A phenylalanine on one of the target's helices offers a binder a broad, greasy ring to lean on. Around it lies a site made of helix, strand and a good deal of loop. The target is a HIT domain-containing protein from Agaricomycetes, and our binder is a helical minibinder of 91 residues.

Here is the target: MATTHDDQCVFCLIIQGTIPSFKLFETEHSLAFLDINPISEGHTQVIPKCKYTHLDSETFRPGLKLISTGLDHAKTLGDLPDEYLRDIGPVLKKVALSTGIEAYNIVQNNGEIAFQHVGHVHFHVLPKPSEEEGLILTIGQNWPQKNVGKEELAATLAKMKERL

And here is the starting design: MSERKRREKELLKNVARAVNRYFPREFAENVGSIFRLLNNPNVSEEALRIVKDYILAVLYDFVGEPGKTDAELRERKRRAEEALERAIREQ

All the structures are computed, and each change in binding reflects how a structure prediction model rates a variant's interface, with nothing measured.

That ring is the target's Phe60, and the binder meets it with Leu12 from helix 1 and Lys52 from helix 3. The same helices also cover the target's Ile19 to Phe22 and its Ile36. We compare each variant with the parent, the best design so far.

We begin with V63W, in helix 3, where the binder's valine rests against the target's Pro20, Ser21 and Phe22. The modelled interface deteriorates sharply, and we keep the parent. The model cannot place this variant with confidence, perhaps because tryptophan is too large for the space.

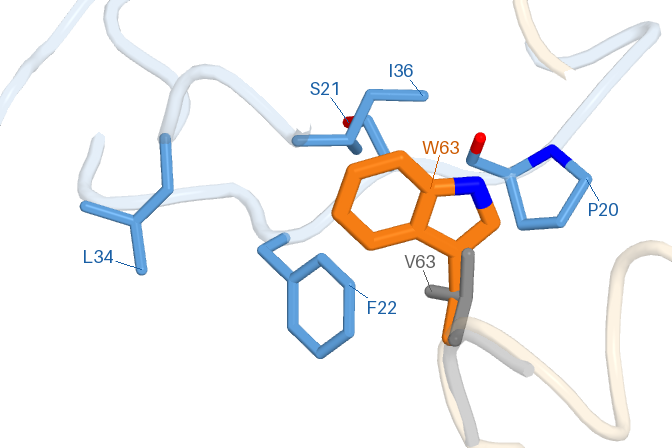
V63W laid onto the parent's pose near the target's Pro20, Ser21 and Phe22, with the old side chain gray, the new one orange and target residues blue. Each close-up shows one of several predicted models, with close polar atoms joined by dashes; only those that persist from model to model count as bonds in the text.

P24R replaces a proline in a binder loop that has no consistent contact with the target. Predicted binding is stronger, and this becomes the parent. The arginine finds no steady partner either, and helix 1 loses its contacts with the target's Leu55, Thr59 and Phe60. The contacts do not explain the gain.

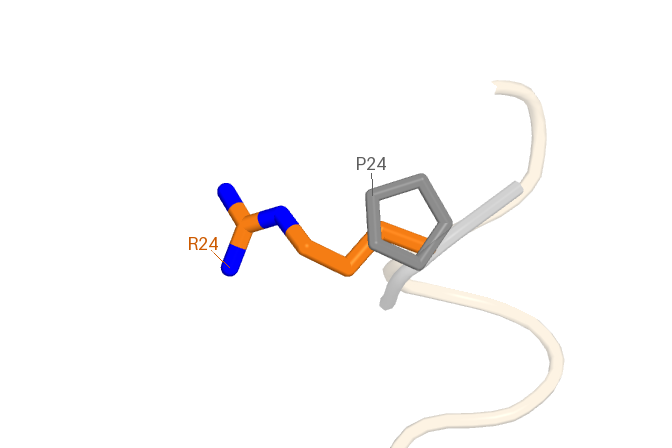
P24R, with no target residue near enough to draw.

Next is L11I, in helix 1, where the leucine now lies against the target's Leu66 and Ser68. The modelled interface improves, so we carry the isoleucine forward. It sits against the target's Asp56, while the binder's Leu12 regains Phe60, its Ala18 reaches Val10 and its Leu56 reaches Arg61. Branching closer to the backbone may let the helix settle more snugly.

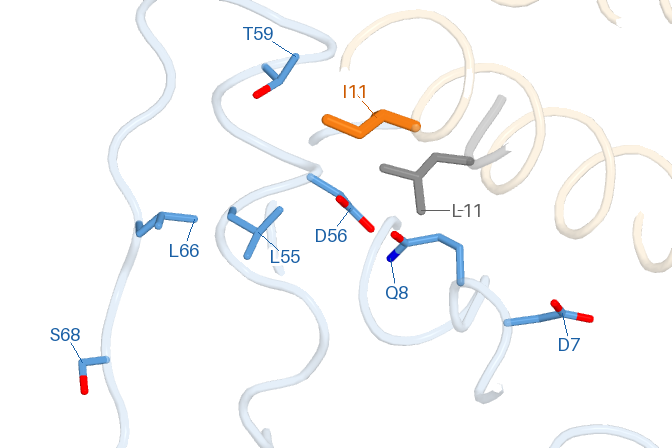
L11I among the target's Asp56, Thr59, Leu66 and Ser68.

V15A trims a helix 1 valine that touches the target's Leu13 and Phe60. Predicted binding is much weaker, and the parent stays. No reliable pose emerges, which suggests that a lone methyl group cannot span these hydrophobic residues.

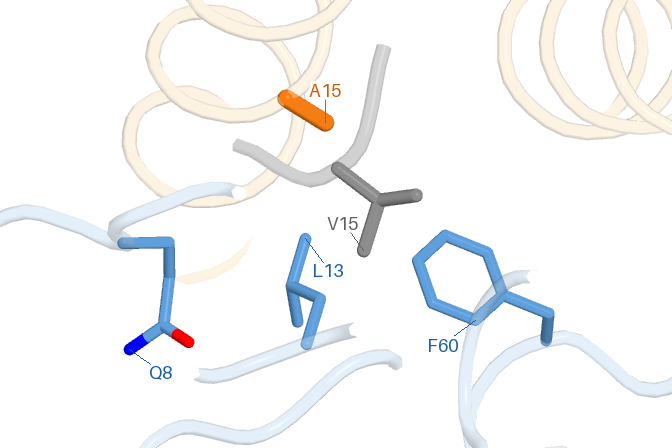
V15A beside the target's Leu13 and Phe60.

Y60Q and F62L come together in helix 3. The binder's Tyr60 leans on the target's Pro20 and hydrogen-bonds to Arg61, while its Phe62 contacts the target's Phe22 and Ile36. The pair makes the modelled interface far worse and is dropped. Glutamine keeps Pro20 without the hydrogen bond, and leucine keeps only Ile36. Either loss could be responsible.

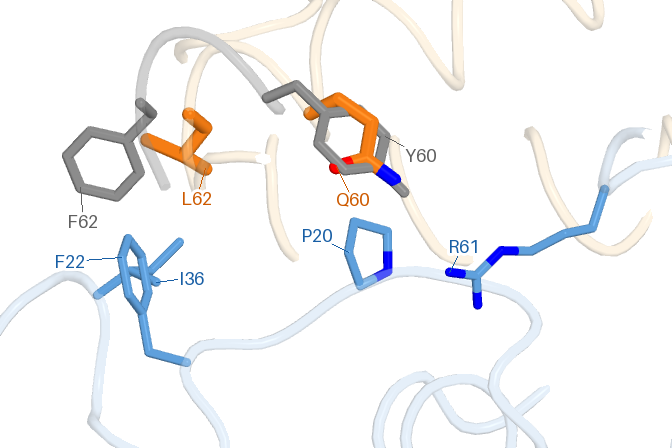
Y60Q and F62L with the target's Pro20, Phe22, Ile36 and Arg61.

I50T puts a polar group at a helix 3 position with no regular target contact. Predicted binding is essentially unchanged, and we do not keep it. Threonine also stays clear of the target, and the binder's Ala18 slips off Val10 at no evident cost.

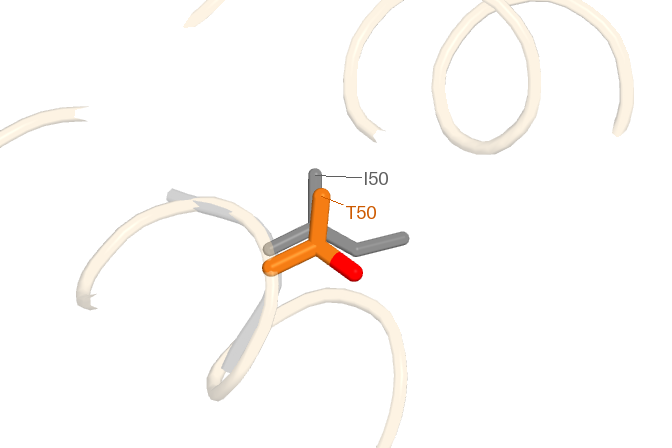
I50T, with no target residue within drawing range.

V63L returns to the binder's valine over the target's Pro20, Ser21 and Phe22, adding just one carbon. The modelled interface deteriorates badly, so valine stays. As with tryptophan, the placement is uncertain. The likely lesson is that this spot needs a compact side chain.

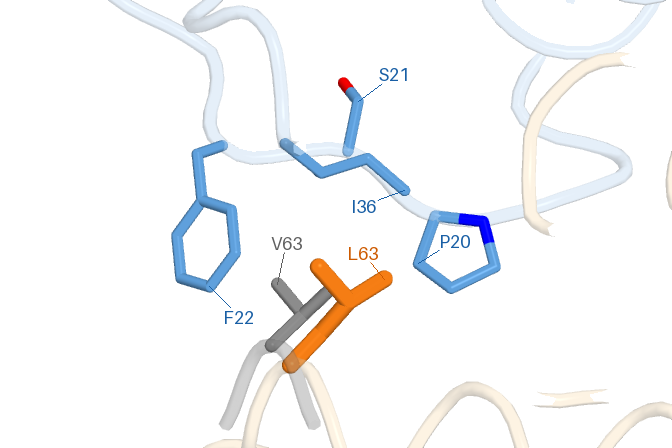
V63L next to the target's Pro20, Ser21, Phe22 and Ile36.

Now we pair V19T with V31R. The binder's Val19, in helix 1, touches the target's Ile19, whereas Val31, in helix 2, has no lasting contact. The modelled interface holds about level, and the parent is retained. Threonine, shaped much like valine, still meets Ile19, and arginine gains no partner. Shape may matter more than polarity at position 19.

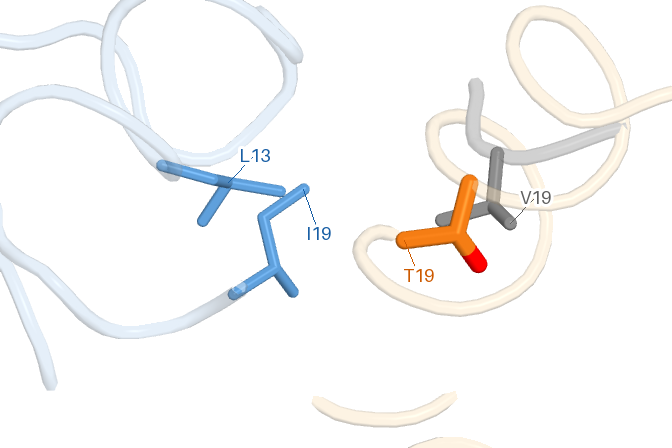
V19T near the target's Leu13 and Ile19.

L12E swaps the helix 1 leucine lying on the target's Phe60 for an acid. Predicted binding falls steeply, and we set it aside. The model finds no convincing arrangement, probably because a carboxylate pays heavily to shed water against an aromatic ring.

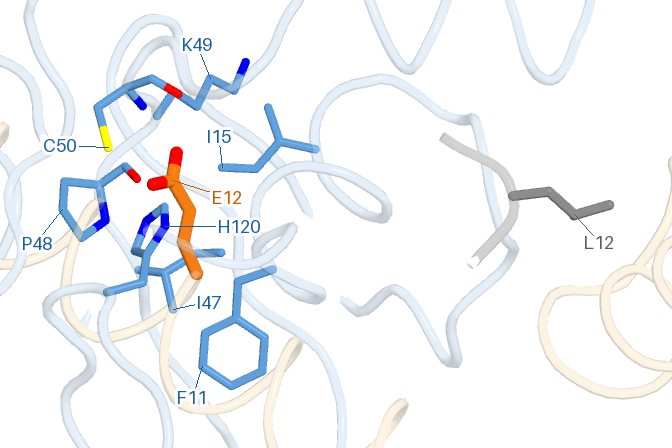
L12E laid onto the parent's pose, with target residues including Phe11, Ile15 and Lys49.

L59E makes the same exchange in helix 3, where the binder's leucine covers the target's Ile19 and Pro20. Here too predicted binding is far weaker, and the parent stands. The docking is unreliable, as we might expect when a charge faces nonpolar side chains.

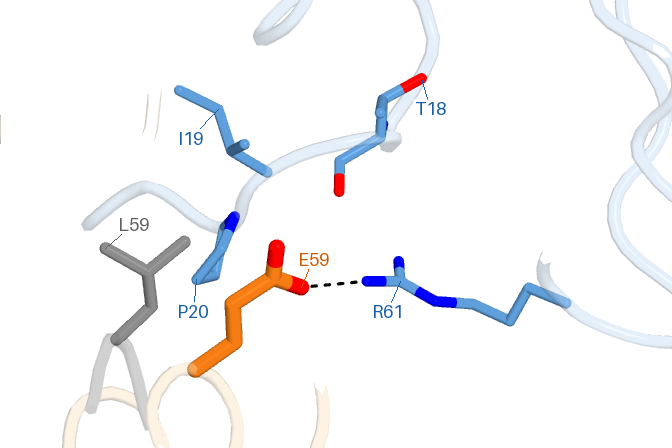
L59E by the target's Thr18, Ile19, Pro20 and Arg61.

With L59F, that leucine over the target's Ile19 and Pro20 becomes aromatic. The modelled interface suffers greatly, so leucine remains. The ring reaches the same partners, but the binder shifts: its Tyr22 gains Ile14 and Asn37, while its Leu12 leaves Phe60, Val19 leaves Ile19 and Leu56 leaves Arg61. This position seems to need the right size as well as hydrophobicity.

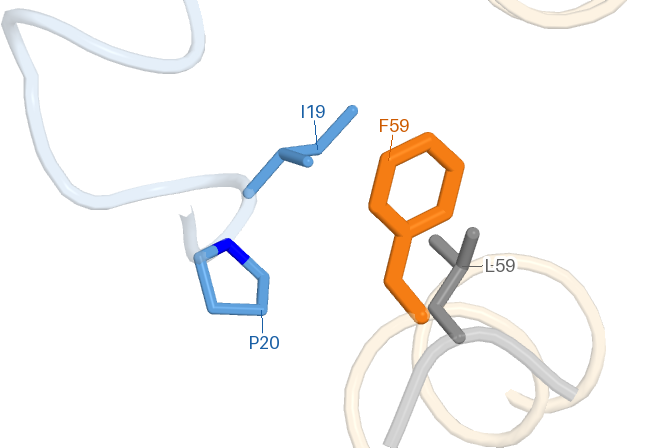
L59F against the target's Ile19 and Pro20.

R25Y arrives with Y60G. The binder's loop residue Arg25 hydrogen-bonds to the target's Asn37 and the backbone of Ile36, and its Tyr60 holds Pro20 and Arg61. Predicted binding weakens a great deal, and neither is kept. The new tyrosine only grazes Asn37, and glycine has no stable contact. Glycine may also loosen helix 3, but we cannot separate these effects.

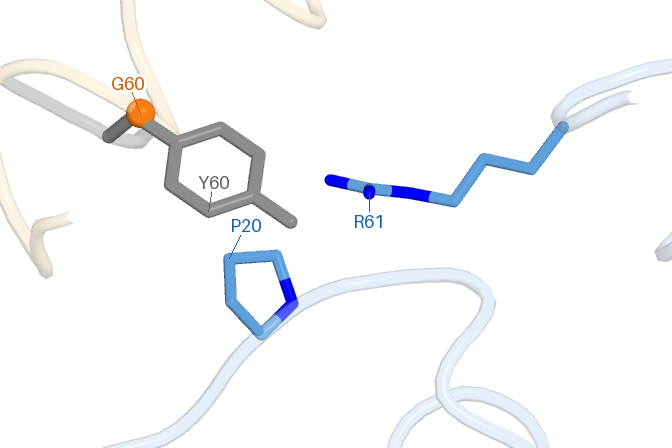
Y60G with the target's Pro20 and Arg61.

F23L removes a helix 1 ring that sits on the target's Ile36. The result is a much poorer modelled interface, and we stay with the parent. Leucine still touches Ile36, but the binder's Val15 loses Leu13, Ala18 loses Gln8, and Tyr22 trades Phe11 for Ile14 and Asn37. The ring may help seat the whole helix.

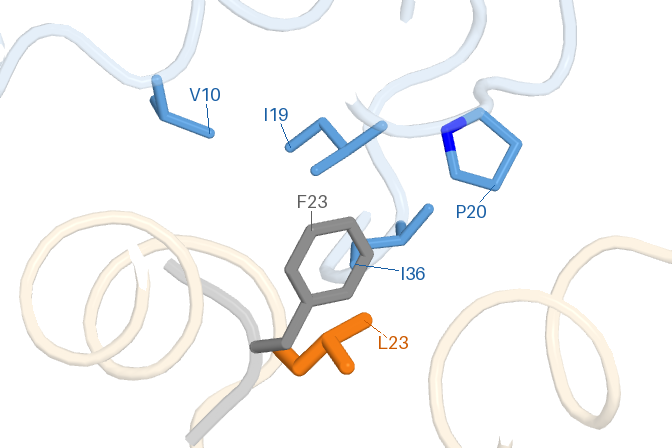
F23L amid the target's Val10, Ile19, Pro20 and Ile36.

L56V shortens the helix 3 leucine that bridges the target's Phe60 and Arg61. Predicted binding drops markedly, and the substitution is discarded. Valine keeps Phe60 but not Arg61, so reach probably matters, and valine is also less at home in a helix.

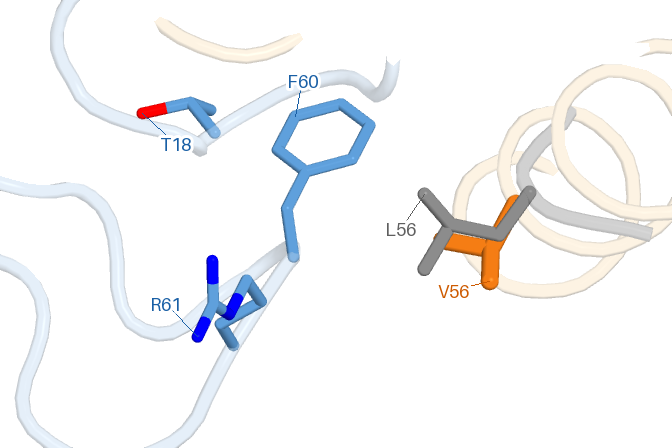
L56V beside the target's Phe60 and Arg61.

Then we have I11L with L56Y. The binder's Ile11 touches the target's Asp56, and its Leu56 spans Phe60 and Arg61. The modelled interface deteriorates severely, leaving the parent in place. Leucine 11 goes back to the target's Leu66, and the tyrosine turns to Leu64 and a hydrogen bond with the Thr18 backbone. Both it and the binder's Leu12 are now off Phe60. The reversal undoes an earlier gain, but either substitution may contribute.

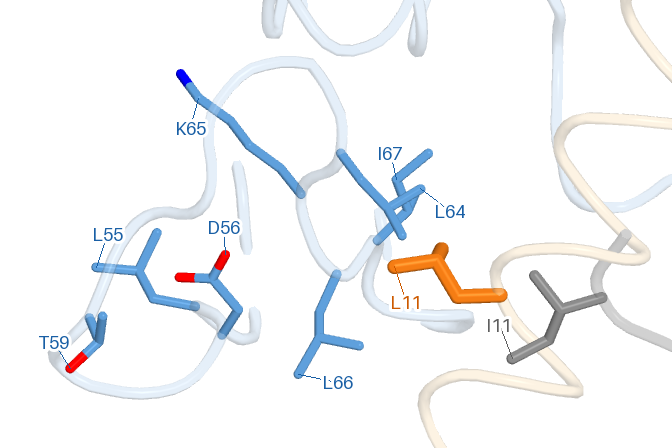
I11L with the target's Asp56, Thr59, Leu64 and Leu66.

Y22T takes away the helix 1 tyrosine spread over the target's Val10, Phe11 and Ile36. Predicted binding is very much weaker, so tyrosine stays. No trustworthy pose appears, presumably because threonine is too small to cover this patch.

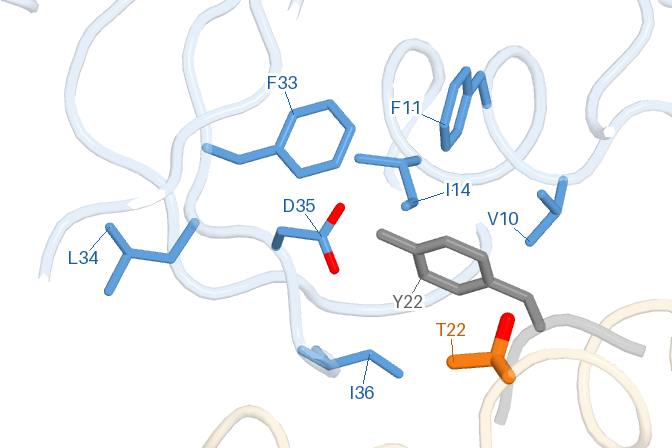
Y22T laid onto the parent's pose, near the target's Val10, Phe11, Ile14 and Ile36.

E10R and L12F both fall in helix 1, where Glu10 has no steady partner and Leu12 rests on the target's Phe60. The modelled interface improves, and both are carried forward. Phenylalanine now meets Phe60, joined by the binder's Ile55, while the binder's Tyr22 exchanges Phe11 for Ile14 and a backbone hydrogen bond to Asn37. The arginine makes no steady contact. Ring-to-ring packing is a plausible cause, though neither substitution is tested alone.

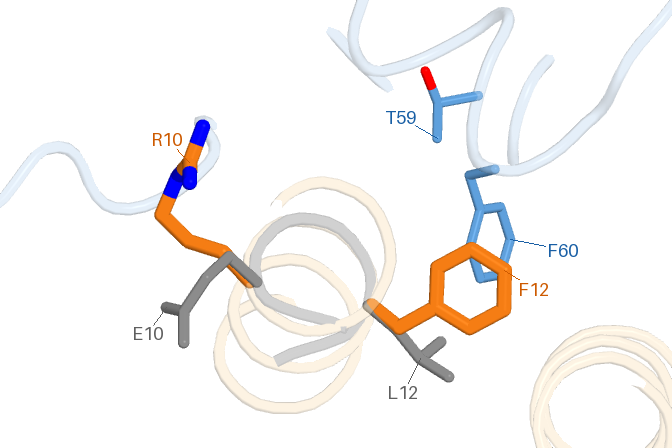
L12F and E10R, with the target's Thr59 and Phe60.

That variant is the best overall. It carries E10R, L11I, L12F and P24R, its interface is predicted with confidence, and its predicted binding is far stronger than at the start.

Here is its sequence: MSERKRREKRIFKNVARAVNRYFRREFAENVGSIFRLLNNPNVSEEALRIVKDYILAVLYDFVGEPGKTDAELRERKRRAEEALERAIREQ

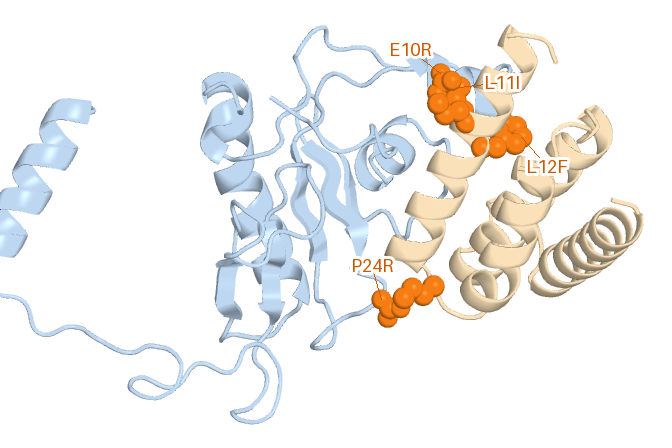
The final complex, target in pale blue and binder in pale orange, with side chains that differ from the start as orange spheres.

So what does this target want? The predictions favor a hydrophobic collar around its Phe60, built from the binder's Phe12, Val15, Ile55 and Leu56, with Ile11 alongside at the target's Asp56 and Thr59. Over the target's Ile19 to Phe22, they favor a close fit, with leucine at binder position 59 and a compact valine at 63. Around the target's Ile36, they favor aromatic rings at binder positions 22 and 23.

The binder's Arg25, Tyr60 and Phe62 look worth keeping too, though they change only in paired substitutions. Arg24 is favored for reasons the contacts leave open. In the final model, salt bridges also link the binder's Arg7 to the target's Asp56, and its Arg17 and Arg21 to Asp7, but these go untested.

The predictions argue against acids at binder positions 12 and 59, extra bulk at 59 and 63, and smaller side chains at 15, 22, 23 and 56. Above all, they favor nonpolar side chains sized closely to the surface they cover.